Biochemist: The target is the carrier domain of the nonribosomal peptide synthetase tpzA from Aspergillus terreus: LATTNEERTLQEIWAQVLHLPSSKVGIDDNFFHLGGDSVNGMQAVVQARARNIPHTLEEIFRWKTIAAILSHLTGRK

The starting binder is a nanobody: QVQLQESGGGLVQAGGSLRLSCTTSGFTISSAMLSWFRQAPGEEREFVGAILSPLGITDYADSVKGRFTISRDNAKNTFYLQMNSLKTEDTAVYYCAKPEGLLFSTRESRMKYWGQGTQVTVSS

Folding the sequences together gives this model.
């Protein structure tokens, strides 16, 4: 379940690029296991940057989930 | 051009280990992506794990995470699947597969090139 504005924002973005309802995108779900790939992963990166949550496709590959990506972003300040 | 061939399957007791090989030709494995899939009798083919070679990043299905490890040997043009702590439910034909181009995906429908498969049977 999304519990912050950043979690909700990424949940909405991932749902859009994956063509899923937002309720089907959990913050602990692996992007690629939801049907994501490197193409729609880059689309998610572009949309997240526009919404002030900049990160990279490599970070999606490495951290895989919304929660893990956001935890990593907080730790690298 | 692109060719994949699995080997190393066989019969193993539960709790045991087995290493599968995927010998490749027709592409540079250090700059490629490769996936392992498996298919048990009467089941659909399912994702097991994948490696994005340039970054060394791996991903695994939840059912095998912590027990299976993907690696490669660039000099031998070979990817490996190390399977530890095997269970009877791991019994399946195992396939290596590659998507077209540089696409990274864990979905069977995105894979263009497939090996012939190698049987792994885990006895209790």
């Amino acid at each position: 379940l999304a519990t912050t504005n950043e979690e909700r924002t990424l949940q909405e973005i991932w749902a859009q690029v994956l063509h899923l309802p937002s309720s089907k995108v959990g913050i602990d779900d692996n992007f690629f296991h939801l049907g994501g790939d490197s193409v729609n992963g880059m689309q998610a990166v572009v949309q997240a940057r526009a919404r002030n949550i900049p990160h990279t496709l490599e970070e999606i590959f490495r951290w895989k989930t919304i929660a893990a990506i956001l935890s990593h972003l907080t730790g690298r300040k | 051009q692109v060719q994949l061939q699995e080997s190393g399957g066989g019969l193993v007791q539960a709790g045991g280990s087995l290493r599968l090989s995927c010998t490749t030709s027709g592409f540079t494995i250090s700059s490629a992506m490769l996936s392992w899939f498996r298919q048990a009798p009467g089941e659909e083919r399912e994702f097991v794990g994948a490696i994005l070679s340039p970054l060394g990043i791996t991903d695994y299905a939840d059912s095998v995470k912590g027990r299976f490890t993907i690696s490669r040997d660039n000099a031998k043009n070979t990817f490996y699947l190390q399977m530890n702590s095997l269970k009877t439910e791991d019994t399946a034909v195992y396939y290596c597969a590659k998507p077209e181009g540089l696409l990274f995906s864990t979905r069977e429908s995105r894979m263009k090139y497939w090996g012939q498969g190698t049987q792994v049977t885990v006895s209790s």

Where do they meet?

Structural biologist: All structures and binding changes here are predictions, not measurements. Numbering runs sequentially along each chain. The target offers F32, H33, S38, V39, E58, F61 and R62 on helices, and N30, G36, D37 and K64 on loops. The binder's CDR2 lies against target H33, E58, F61, R62 and K64, while its CDR3 covers target F32, F61 and the stretch around D37.

Biochemist: Each step builds on the best design so far, the reference. First, what's D59F/F104S likely to do to binding?

Structural biologist: Likely diminish it greatly. In CDR2, D59 hydrogen-bonds to target N30 and H33. In CDR3, F104 rests against target F32 and F61, with backbone hydrogen bonds to S38. The variant has no reliable pose, and losing either the carboxylate or the ring could be responsible.

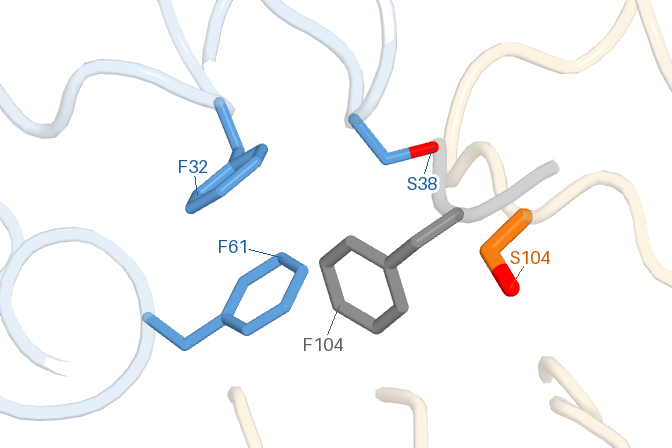
F104S laid onto the earlier pose, with the old side chain gray, the new one orange and target F32, S38 and F61 blue. Here and below, any dashes link polar atoms that lie close in one sampled model; a bond that most other predictions lack is treated as absent in the text.

Biochemist: What is the net effect of D59N/R107E?

Structural biologist: A large predicted loss. Binder D59 sits against target H33 and K64, and R107 in CDR3 against target G35. The variant cannot be placed confidently. Asparagine removes a negative charge beside the target's lysine, and glutamate adds one to a loop facing target D37, so either may hurt.

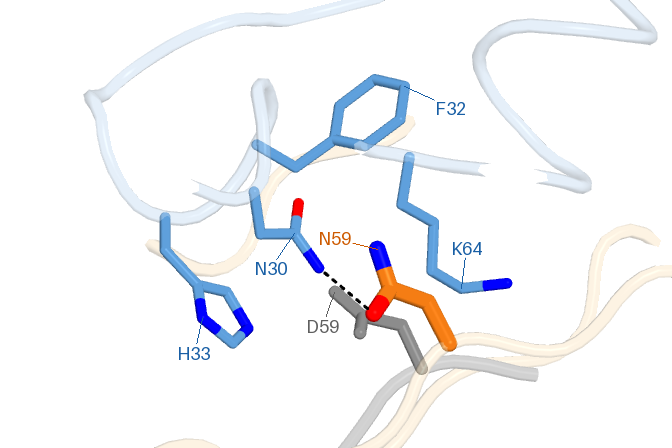
D59N with target N30, F32, H33 and K64.

Biochemist: Is L103I/R110Y predicted to improve on the reference?

Structural biologist: No, it is roughly equal. In CDR3, L103 lies against target D37, whereas isoleucine only grazes S38. Binder R110 trades its salt bridge with target D37 for a tyrosine's hydrogen bond and packing. Elsewhere, binder Y60 gains a backbone hydrogen bond to target H33, and binder T106 settles against target F32. Gains and losses may cancel, and the starting design stays.

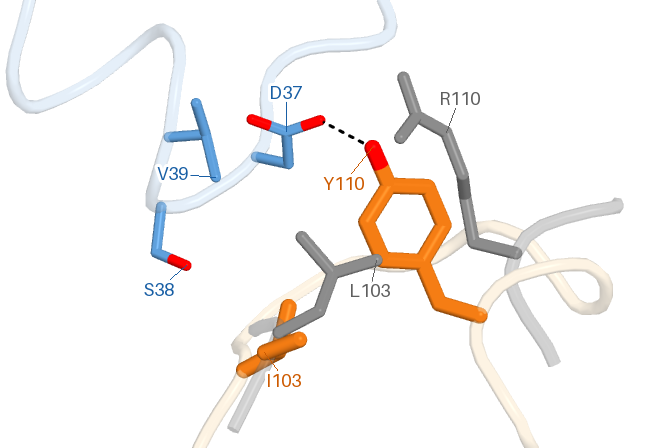
R110Y and L103I with target D37, S38 and V39.

Biochemist: What's T106V likely to do to binding?

Structural biologist: Likely enhance it, so this becomes the reference. In CDR3, T106 hydrogen-bonds to the backbone of target F32. Valine has nearly the same shape, with a methyl in place of the hydroxyl, and packs against F32 instead. Nonpolar contact with that aromatic residue seems worth more than the hydrogen bond.

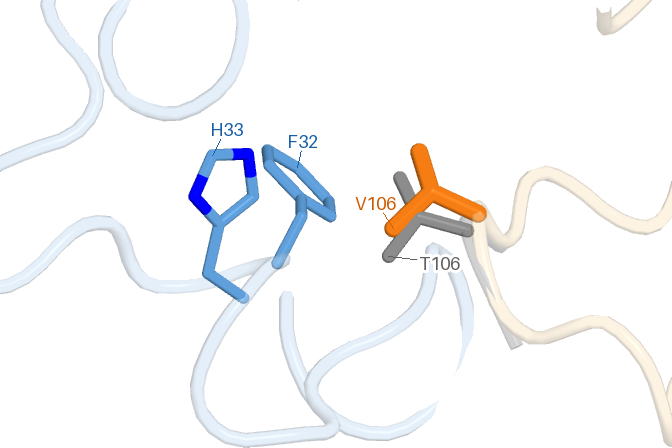
T106V with target F32 and H33.

Biochemist: What is the net effect when the reference takes I57W?

Structural biologist: A predicted loss, so isoleucine stays. This CDR2 residue nestles against target F61 and R62, and with tryptophan no dependable pose emerges. The large, flat indole may fit poorly where a compact branched side chain sits comfortably.

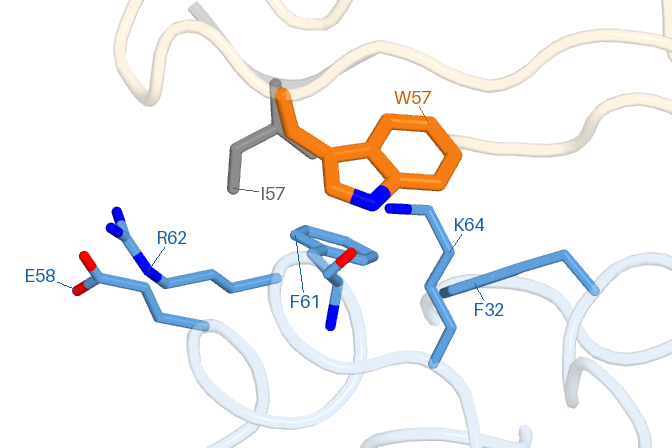
I57W with target F32, E58, F61, R62 and K64.

Biochemist: Would I57Y/R107Y be an improvement?

Structural biologist: No, it is predicted to bind less well. Binder Y57 keeps the contacts with target F61 and R62, adding packing and a hydrogen bond to E58. Binder Y107 still meets target G35, reaches H33, and hydrogen-bonds to both backbones. These richer contacts don't explain the loss, and neither replacement is kept.

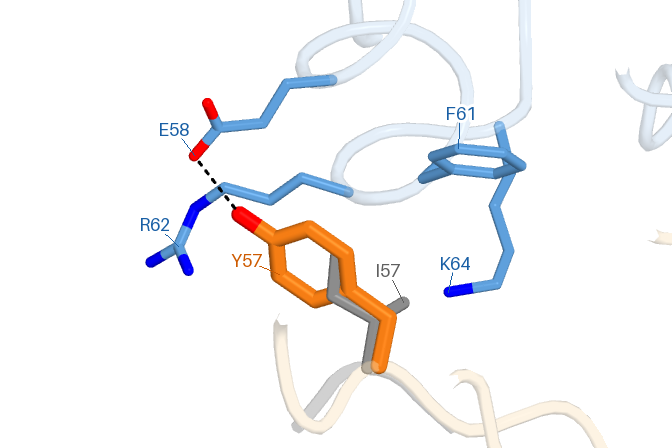
I57Y with target E58, F61, R62 and K64.

Biochemist: What's P54A/E108V likely to do to binding?

Structural biologist: Likely strengthen it, and both are carried forward. Neither position 54 in CDR2 nor 108 in CDR3 touches the target consistently, before or after, so contacts offer no explanation. Removing a proline might relax CDR2, or removing a negative charge might ease the approach to target D37.

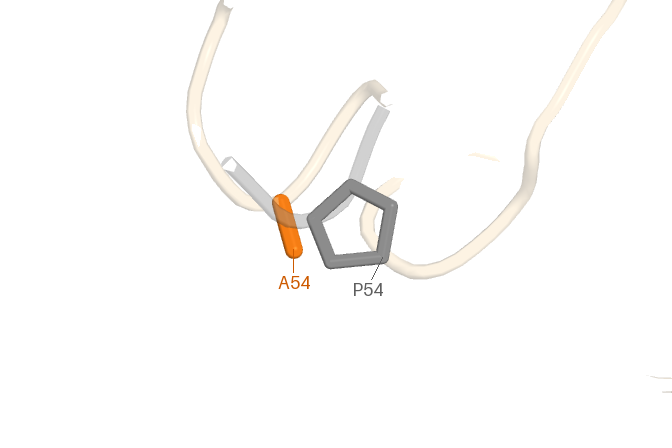
P54A, with no target residue near enough to draw.

Biochemist: And the net effect of P99A?

Structural biologist: Essentially none is predicted, so the reference stands. Neither proline nor alanine at this CDR3 position makes lasting contact with the target. Alanine allows the backbone more freedom, but that alone appears to matter little.

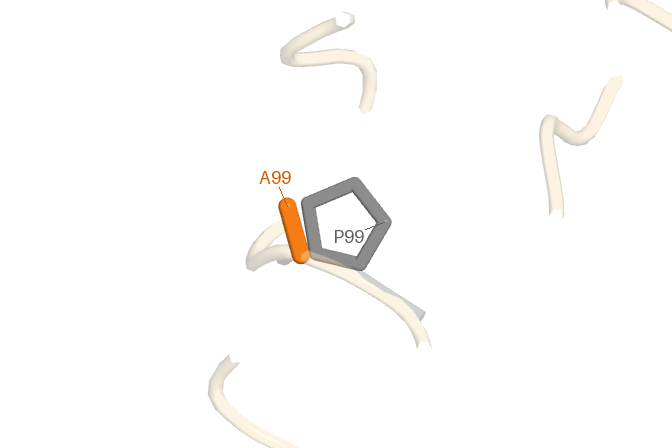
P99A, with no target residue within drawing range.

Biochemist: Is L102G/L103F expected to beat the reference?

Structural biologist: No, they come out about level, and the pair is dropped. In CDR3, L102 brushes target S38, and glycine gives up that touch. Binder F103 keeps leucine's contact with target D37 and extends to V39. Any benefit from the broader ring may be small, or offset by glycine's flexibility.

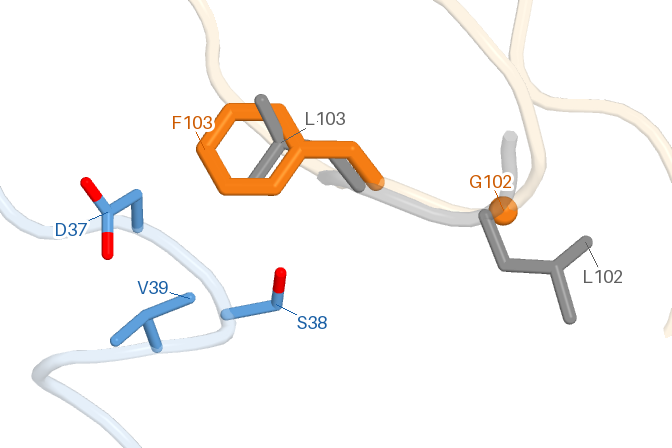
L103F and L102G with target D37, S38 and V39.

Biochemist: What's I57D/V106N likely to do to binding?

Structural biologist: Likely weaken it severely. Binder I57 normally covers target F61 and R62, and binder V106 covers target F32, but the variant has no trustworthy pose. Both replacements bring polar groups to an aromatic surface, which probably cannot repay the cost of stripping away their water. Their separate shares are unknown.

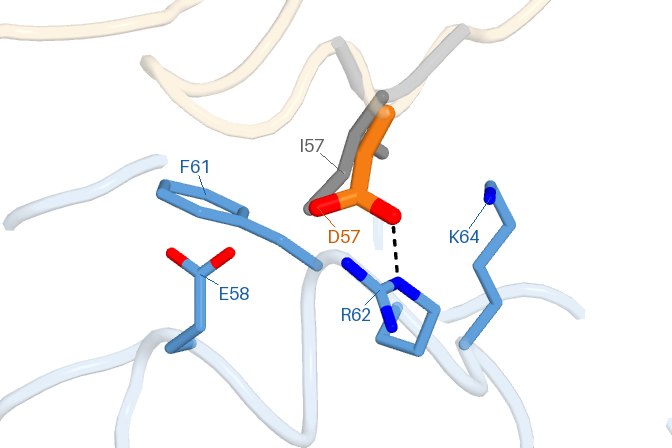
I57D with target E58, F61, R62 and K64.

Biochemist: What is the net effect of combining earlier replacements as P99A/L103F?

Structural biologist: A predicted gain, giving a new reference. Binder A99 still makes no steady contact, while F103 again adds target V39 to D37. Over in CDR2, L55 gains a backbone hydrogen bond to target R62. Since P99A alone changes little, phenylalanine appears to help in this setting, though it may depend on the alanine, or on retaining binder L102.

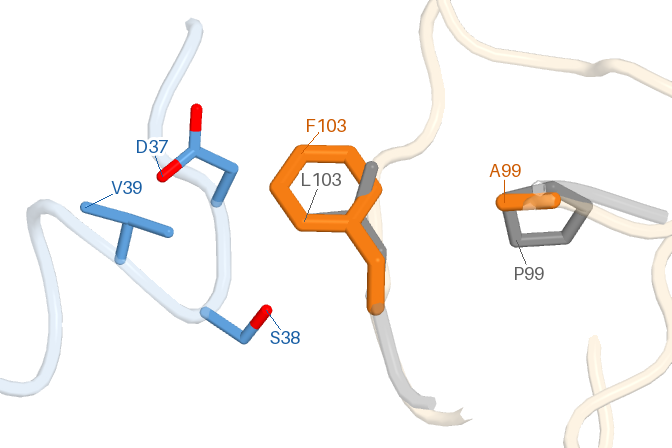
L103F and P99A with target D37, S38 and V39.

Biochemist: Is S105K predicted to be an improvement?

Structural biologist: No, a major setback. In CDR3, S105 only skims target G36 and D37, yet with lysine the binder cannot be positioned with confidence. A positive charge might seem suited to that aspartate, but there is probably too little room for a long side chain beside the target's loop.

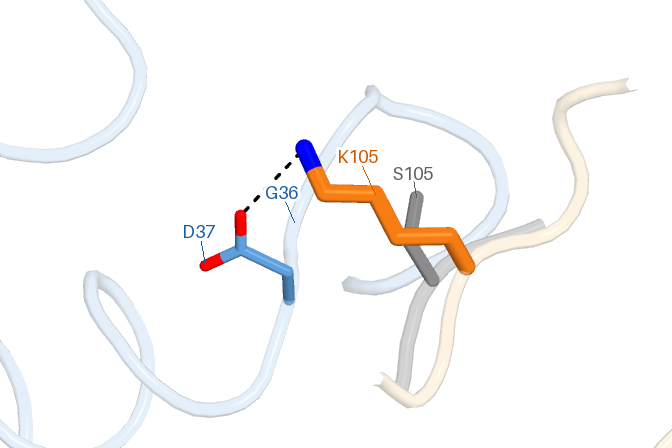
S105K with target G36 and D37.

Biochemist: What's L102Y/S105T likely to do to binding?

Structural biologist: Likely reduce it sharply. Like the residues they replace, binder Y102 just grazes target S38, and binder T105 grazes target G36 and D37. However, the backbone hydrogen bond between binder L55 and target R62 disappears. Local contacts don't explain so large a drop, though extra bulk at either position might shift the binder.

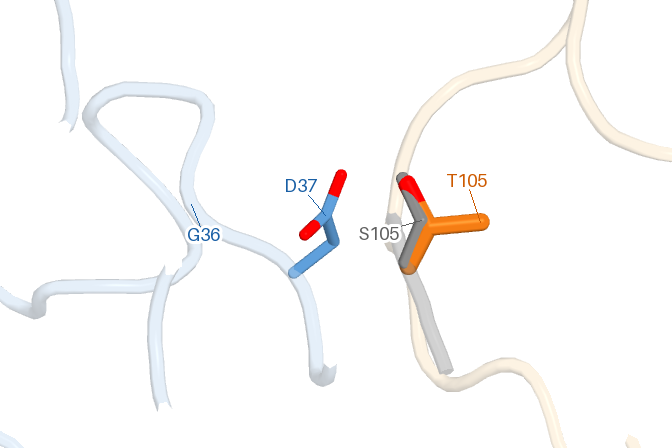
S105T with target G36 and D37.

Biochemist: What net effect does L52I/L102G have?

Structural biologist: No appreciable one is predicted, so neither is adopted. In CDR2, isoleucine leans on target F61 just as L52 does, and binder position 102 stays in faint contact with target S38. The similar hydrophobic residue seems an adequate substitute, and the side chain of L102 appears to contribute little.

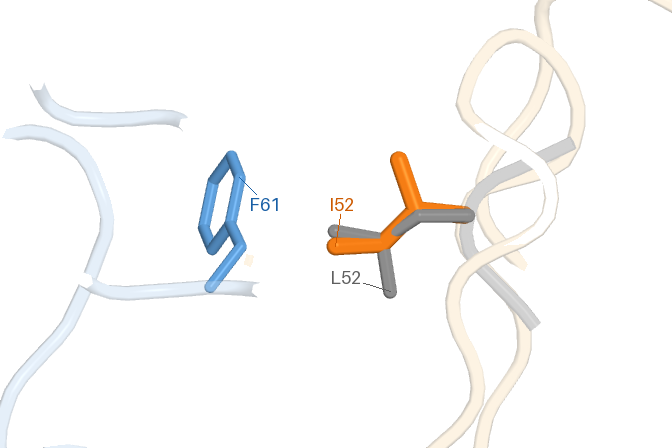
L52I with target F61.

Biochemist: Does F103H/S105Y improve on the reference?

Structural biologist: No, predicted binding is far worse. Binder H103 hydrogen-bonds to target S38 but loses phenylalanine's packing against D37 and V39. Binder Y105 leaves serine's place near target G36 and D37 for F32 and F61, the partners of binder F104. The backbone hydrogen bonds from F104 to target S38 vanish, as does the one from binder L55 to target R62. Tyrosine may be displacing the loop, although histidine could share the blame.

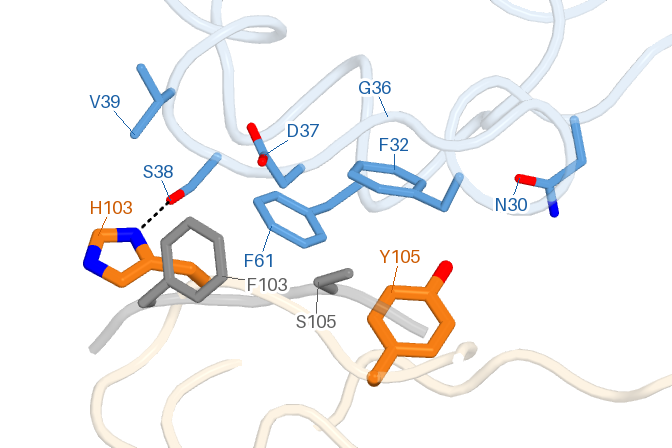
F103H and S105Y with target N30, F32, G36, D37, S38, V39 and F61.

Biochemist: What's M33V/F103Y likely to do to binding?

Structural biologist: Likely enhance it, and both are kept. In CDR1, M33 lightly touches target F61, while valine has no consistent contact. Binder Y103 retains the ring's packing against target D37 and V39, adds S38, and hydrogen-bonds to D37. A hydroxyl that suits the aspartate is a plausible cause, but M33V may contribute too.

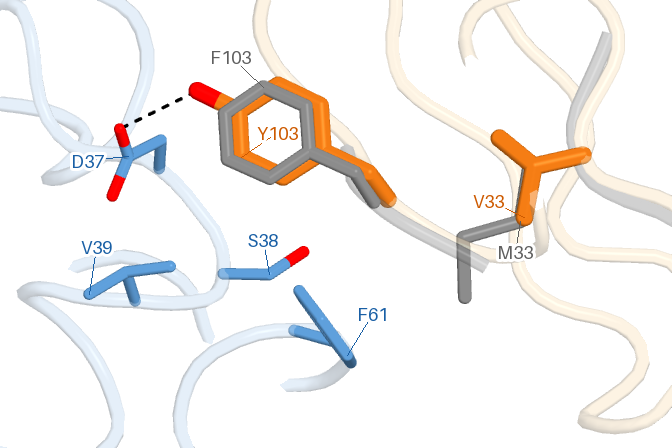
F103Y and M33V with target D37, S38, V39 and F61.

Biochemist: Which design comes out best overall?

Structural biologist: The one carrying M33V/P54A/P99A/L103Y/T106V/E108V: QVQLQESGGGLVQAGGSLRLSCTTSGFTISSAVLSWFRQAPGEEREFVGAILSALGITDYADSVKGRFTISRDNAKNTFYLQMNSLKTEDTAVYYCAKAEGLYFSVRVSRMKYWGQGTQVTVSS

It is predicted to bind far better than the starting nanobody, and its interface is modelled with confidence.

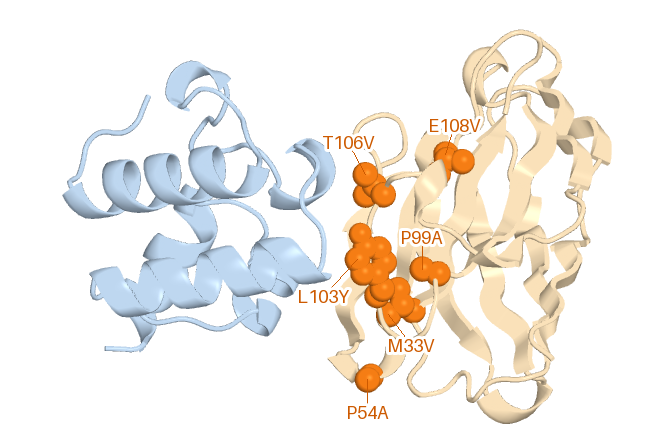
The final complex, with the target pale blue, the binder pale orange and side chains that differ from the start as orange spheres.

Biochemist: So what does this target want from a binder?

Structural biologist: The predictions favor nonpolar cover for target F32 and F61. The binder supplies it through an aromatic F104 and aliphatic side chains: leucine or isoleucine at 52, L55, I57 and V106.

Around that patch, they favor well-placed polar partners. Binder D59 hydrogen-bonds to target N30 and H33. Target D37 takes a salt bridge from binder R110 and a hydrogen bond from binder Y103, which also covers target S38 and V39. Backbone hydrogen bonds link binder L55, T58 and F104 to target R62, K64 and S38, respectively.

They disfavor large rings or aspartate at binder position 57, and every tested variant that enlarges S105 or replaces D59 or F104, although much of that evidence comes from paired replacements. Finally, they reward attention to loop positions outside the contact surface, as P54A/E108V shows, while extra contacts alone do not ensure better predicted binding.